The target is the periplasmic divalent cation tolerance protein CutA from Thermodesulfobacteriaceae: MSGEVVLLYVTAGSQEEALKIAKTLVEERLCACVNVFPEISSIYWWEGKVQEDREAVLLVKTRREFAEKVKSRILEIHSYTCPCILEIPVIGGHEAFIDWILMETRSS

The starting binder is an antibody Fv, numbered sequentially along each chain: VH: EVQLQQSGPELVKPGASVKMSCKASGYDFTASSIHWVKQKPGQGLEWIGFILPNPGDTKYNEKFKGKATLTSDKSSSTAYMELSSLTSKDSAVYYCARYDLDTNALDYWGQGTTLTVSS VL: DVLMTQTPLSLPVSLGDQASISCRSSQSVGPRGGPQPVEWYLQKPGQSPKLLIYKVSNRASGVPDRFSGSGSGTDFTLKISRVEAEDLGVYYCFQRAGGGRTFGGGTKLEIK

All structures and binding effects here are computed predictions, not experimental measurements.

## Variant 1

H:Ala105→Gly in the heavy chain is paired with L:Gly99→Asn in the light chain. The alanine has no lasting contact, and L:Gly99 only grazes His78 and Ser79 (unprefixed residues belong to the target).

The variant ranks far lower than the starting design, which remains the running best. No reliable bound structure emerges, and such sparse original contacts do not explain why.

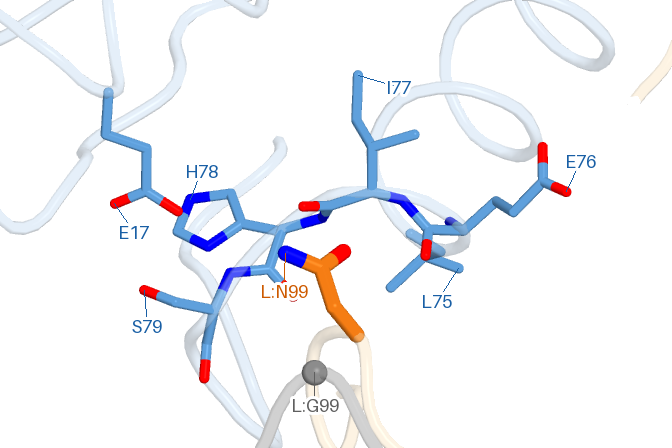
L:Gly99→Asn overlaid on the earlier pose near His78 and Ser79, with the old residue gray, the new one orange and target residues blue. Each close-up shows one of several predicted models, with close polar atoms joined by dashes; only those that persist from model to model count as bonds in the text.

## Variant 2

This variant combines H:Lys59→Tyr, L:Arg32→His and L:Gly34→Arg. The lysine hydrogen-bonds to the Ile77 backbone, and the glycine brushes Thr81. L:Arg32 forms salt bridges with Asp53 and Glu55, rests against Tyr80 and pairs its backbone with that of Thr81 and Cys82.

Predicted binding is greatly reduced. The complex cannot be modelled with confidence, leaving the responsible mutation unclear.

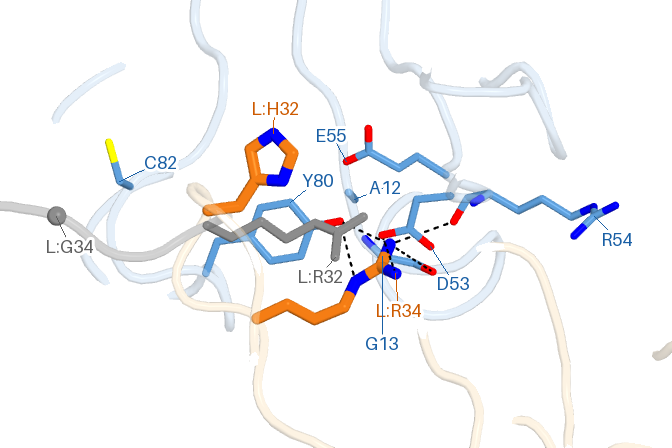
L:Arg32→His and L:Gly34→Arg with Asp53, Glu55, Tyr80 and Cys82.

## Variant 3

L:Arg32→His, again replacing the salt-bridging arginine, now accompanies H:Ala31→Ser and H:Pro55→Thr. The alanine's backbone hydrogen-bonds to Arg73, and the proline lies against Thr24.

This combination ranks higher and becomes the running best. L:His32 trades the salt bridges for a hydrogen bond to Asp53 while keeping the Tyr80 contact and backbone pairing, suggesting that arginine's charge is dispensable. H:Ser31 retains the backbone bond, and H:Thr55 only skims the target. Elsewhere, H:Asn54 gains a bond to the Glu27 backbone and H:Leu101 reaches Leu30, while L:Ser28 lets go of Thr81. No single mutation can be credited.

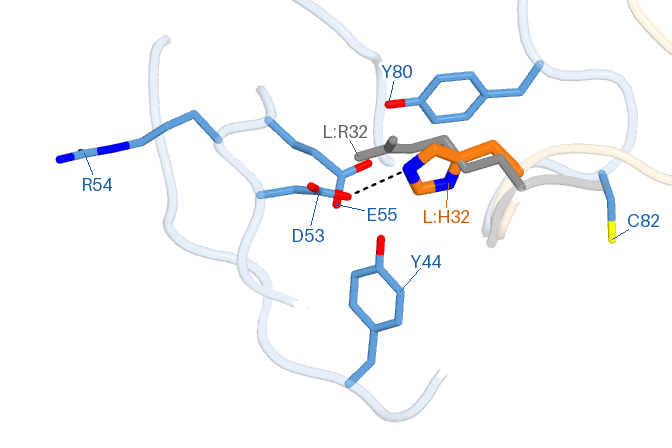
L:Arg32→His beside Asp53, Glu55 and Tyr80.

## Variant 4

Next come H:Ser32→Asn and L:Gly34→Pro. The serine scarcely meets Arg73, while the glycine's backbone now hydrogen-bonds to Thr81.

The pair is predicted to be damaging and is dropped. H:Asn32 stays peripheral. The proline keeps the bond and adds contact with Cys82, but L:Pro31 loses Tyr44 and L:His32 loses its backbone pairing with Thr81. A rigid ring may disturb the fit of CDR-L1.

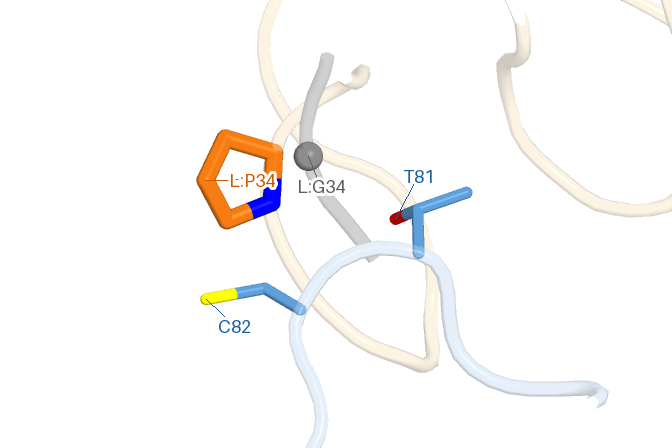
L:Gly34→Pro with Thr81 and Cys82.

## Variant 5

L:Pro31→Tyr replaces a ring nestled against Tyr44 and Trp46, and L:Gly98→Ser alters a residue lightly touching Ser79 and Thr81.

The result ranks far worse than the running best, with no dependable binding geometry. Both mutations add bulk, so crowding is one possible cause.

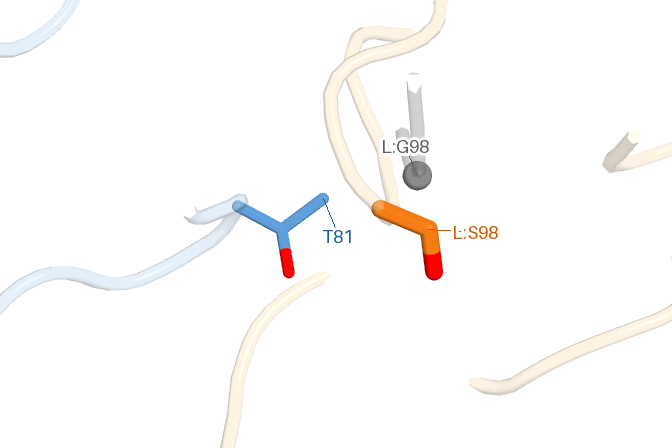
L:Gly98→Ser next to Thr81.

## Variant 6

The heavy chain receives H:Lys59→Glu, H:Tyr99→Phe and H:Leu101→Tyr. Here the lysine only brushes Ile77, and H:Tyr99 leans on Glu76. The leucine fits among Leu30, Lys69, Ser72 and Arg73.

Together these are predicted to be severely damaging, and no trustworthy complex results. Tyrosine may be too large for the leucine's niche, though the other mutations could also contribute.

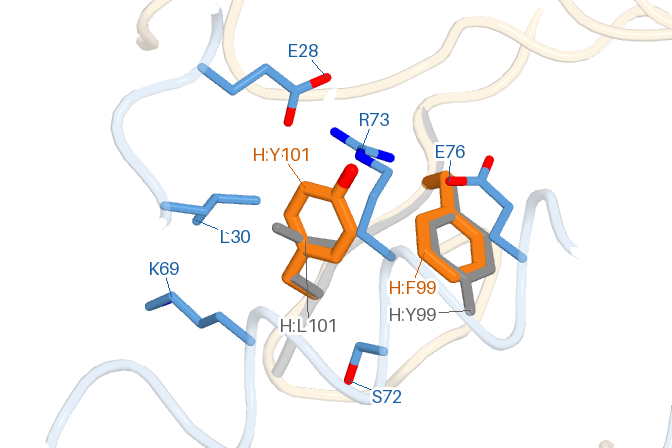
H:Leu101→Tyr and H:Tyr99→Phe overlaid on the earlier pose near Leu30, Lys69 and Glu76.

## Variant 7

The mutations are H:Ser32→Tyr, H:Leu101→Val and L:Gly34→Glu. They replace the serine at the edge of Arg73, the leucine reaching Leu30 and the glycine bonded to Thr81.

This variant is predicted to bind much more weakly. The tyrosine adds no firm contact, and the glutamate picks up Cys82. Valine misses Leu30, plausibly because it is shorter. H:Asp102 also loses its salt bridge to Lys69, and H:Leu52 separates from Arg73, suggesting a looser heavy-chain fit.

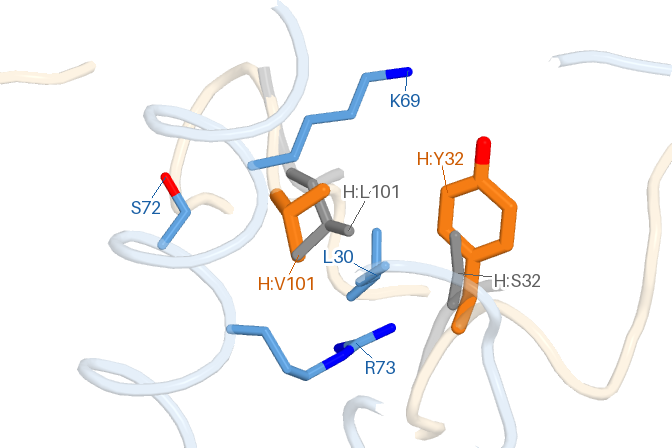
H:Leu101→Val and H:Ser32→Tyr with Leu30, Lys69, Ser72 and Arg73.

## Variant 8

A lone mutation, H:Tyr99→His, changes the CDR-H3 ring resting on Glu76.

Predicted binding is improved, making this the running best. Histidine preserves that contact, and L:Lys55 gains a salt bridge to Glu68, although H:Asn104 loses its hydrogen bond to Ser72. A smaller polar ring may better suit the glutamate's carboxylate.

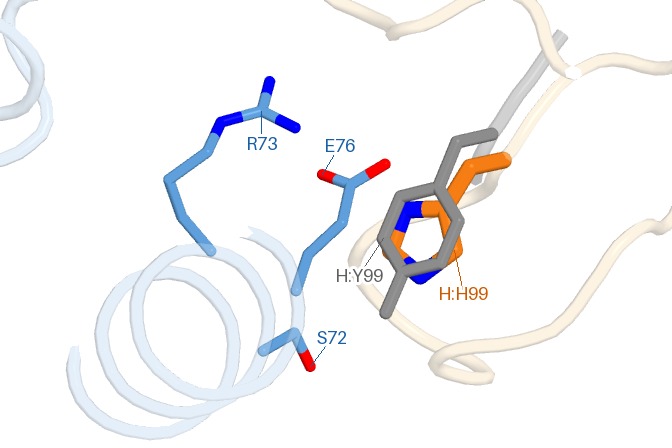
H:Tyr99→His beside Ser72, Arg73 and Glu76.

## Variant 9

CDR-L3 takes L:Arg96→Ser and L:Gly98→Arg. L:Arg96 hydrogen-bonds to the backbone of Leu75 and His78 and lies against Thr81, to which the glycine's backbone now bonds.

The pair ranks far lower, and its placement on CutA is uncertain. Serine is probably too short to reach those backbone groups, and an arginine two positions along does not appear to compensate.

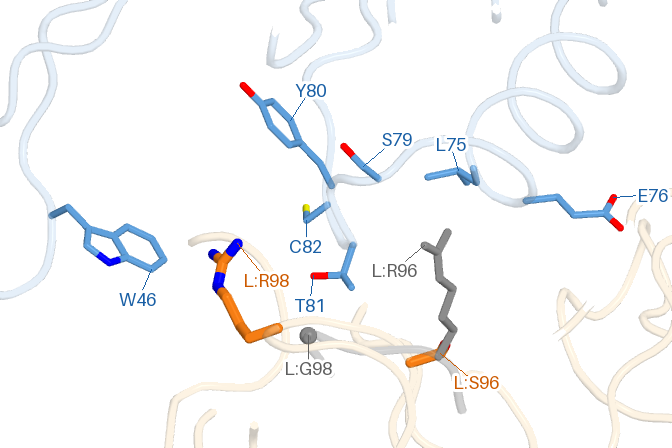
L:Arg96→Ser and L:Gly98→Arg near Trp46, Leu75 and Thr81.

## Variant 10

L:Gly30→Ser and L:Pro31→Phe join L:Arg96→Lys. The glycine grazes Trp46, the proline contacts Tyr44 and Trp46, and the arginine holds the backbone at Leu75 and His78.

Predicted binding is reduced, so none is kept. Lysine preserves the backbone bonds and adds one to Glu76, while serine remains marginal. Phenylalanine retains Tyr44 but loses Trp46, and H:Lys59 loses its Ile77 bond. Those losses may explain the decline.

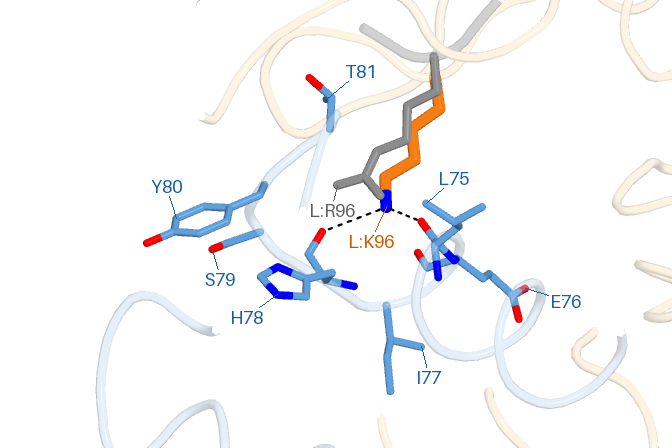
L:Arg96→Lys with Leu75, Glu76, His78 and Thr81.

## Variant 11

H:Asp57→Asn is tested with L:Gly34→Pro. The aspartate has only glancing contact with Lys20 and Thr24, and the glycine bonds to Thr81.

The variant ranks much worse than the running best. Asparagine settles against Lys20 and proline against Cys82, but the Thr81 bond and the salt bridge from L:Lys55 to Glu68 disappear. L:Pro31 and L:His32 suffer the same losses as in variant 4, again suggesting that this proline distorts the loop.

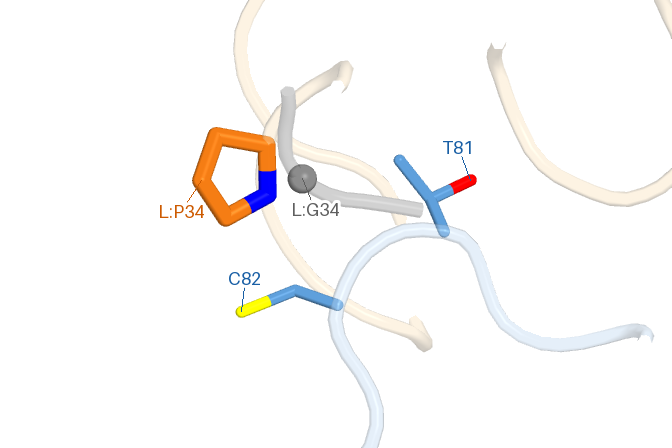
L:Gly34→Pro alongside Thr81 and Cys82.

## Variant 12

H:Lys59→Tyr returns, this time with L:Gly33→Gln. The lysine bonds to the Ile77 backbone, and the glycine's backbone bonds to Thr81.

The combination is predicted to be advantageous and becomes the running best. Tyrosine offers its ring to nonpolar Ile77. Glutamine hydrogen-bonds to the backbone of Ser79 and Thr81 and to the threonine's side chain. Either could account for the gain. With two of variant 2's mutations now accepted, L:Gly34→Arg looks the likeliest problem there, although the backgrounds differ.

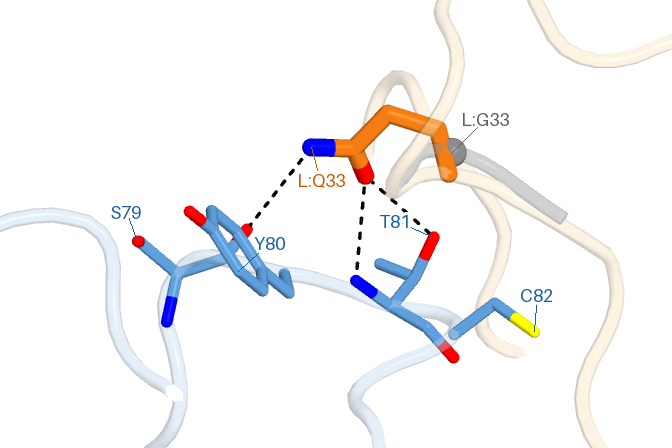
L:Gly33→Gln with Ser79, Tyr80, Thr81 and Cys82.

## Variant 13

This set comprises H:Ser32→Gly, H:Asn104→Gln and L:Arg101→Lys. The serine skims Arg73, the asparagine rests on Ser72, and the arginine hydrogen-bonds to the Glu76 backbone.

It is predicted to bind more weakly and is set aside. Both heavy-chain replacements keep their contacts, but L:Lys101 finds no stable partner, perhaps lacking arginine's reach. L:Gln36 also loses Leu75, and L:Gly98 loses its Thr81 bond.

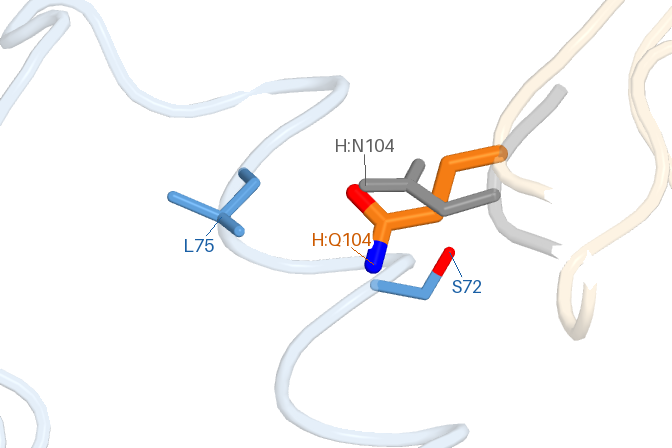
H:Asn104→Gln near Ser72 and Leu75.

## Variant 14

H:Asn54→His, H:Leu101→His and L:Gly30→Leu arrive together. The asparagine engages Glu27 and Glu28, H:Leu101 fills its niche by Leu30, and the glycine grazes Trp46.

Predicted binding is sharply reduced. H:His54 keeps its partners and L:Leu30 settles on Trp46, but H:His101 loses packing against Leu30, Ser72 and Arg73. The salt bridge from H:Asp102 to Lys69 breaks too. A flat, polar ring seems a poor substitute for leucine here.

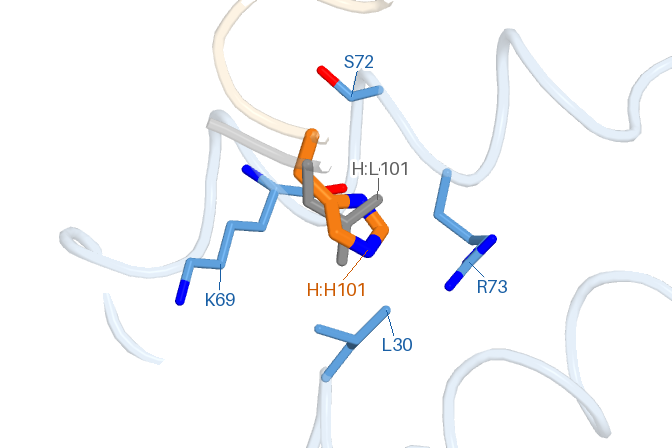
H:Leu101→His among Leu30, Lys69, Ser72 and Arg73.

## Variant 15

H:Ser33→Tyr, L:Gln33→Thr and L:Arg96→Thr all replace hydrogen-bonding residues. The serine engages Glu76, the glutamine Ser79 and Thr81, and the arginine the backbone of Leu75, Glu76 and His78.

This variant ranks far lower and yields no convincing complex. The threonines may fall short of their partners, while tyrosine may crowd Glu76.

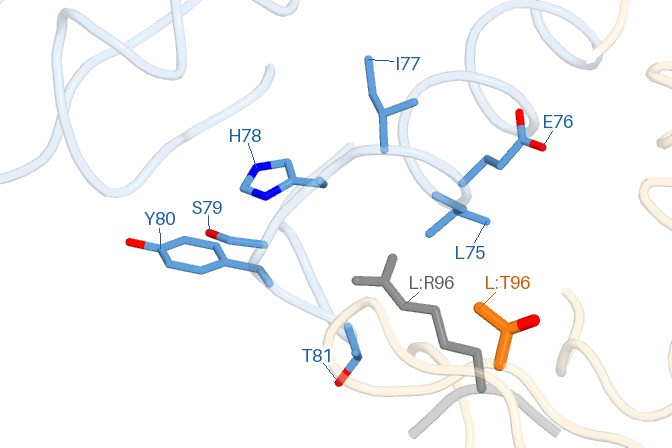
L:Arg96→Thr overlaid on the earlier pose near Leu75, Glu76 and His78.

## Variant 16

H:Phe50→Tyr adds a hydroxyl to the CDR-H2 ring lying against Glu76 and Ile77.

That alone is predicted to be highly damaging, and the running best stands. No reliable arrangement is found, perhaps because the hydroxyl lacks room or would be buried without a partner.

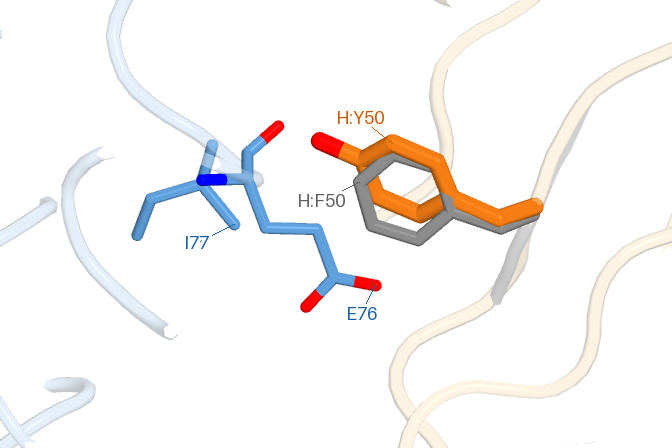
H:Phe50→Tyr overlaid on the earlier pose beside Glu76 and Ile77.

## What the predictions favor

The overall best is variant 12, which ranks far higher than the start and has a confidently predicted interface. It carries H:Ala31→Ser, H:Pro55→Thr, H:Lys59→Tyr, H:Tyr99→His, L:Arg32→His and L:Gly33→Gln.

Its sequence is: VH: EVQLQQSGPELVKPGASVKMSCKASGYDFTSSSIHWVKQKPGQGLEWIGFILPNTGDTYYNEKFKGKATLTSDKSSSTAYMELSSLTSKDSAVYYCARHDLDTNALDYWGQGTTLTVSS VL: DVLMTQTPLSLPVSLGDQASISCRSSQSVGPHQGPQPVEWYLQKPGQSPKLLIYKVSNRASGVPDRFSGSGSGTDFTLKISRVEAEDLGVYYCFQRAGGGRTFGGGTKLEIK

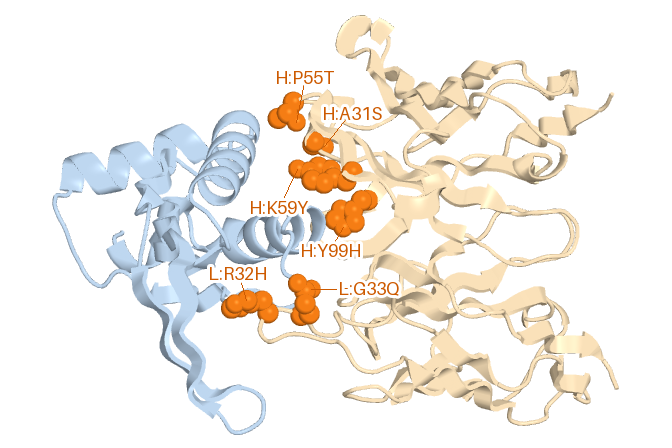
The final complex, with CutA pale blue, the binder pale orange and mutated side chains as orange spheres.

On the heavy chain, the predictions favor compact hydrogen-bond donors around Glu76: H:Ser33, H:His35 and H:His99 all bond to it in the final model. Beside them, aromatic H:Phe50 and H:Tyr59 cover Ile77, aliphatic H:Leu101 reaches Leu30, and acidic H:Asp102 pairs with Lys69.

On the light chain, they favor long donors that reach the target backbone from Leu75 to Thr81, as L:Gln33, L:Arg96 and L:Arg101 do. The small rings of L:Pro31 and L:His32 meet the aromatic surface of Tyr44, Trp46 and Tyr80.

The clearest thing to avoid is tyrosine in place of H:Phe50. Every variant replacing H:Leu101, L:Pro31, L:Gly34, L:Arg96 or L:Gly98 also ranks lower, so the predictions favor keeping them, though none of these is tested alone.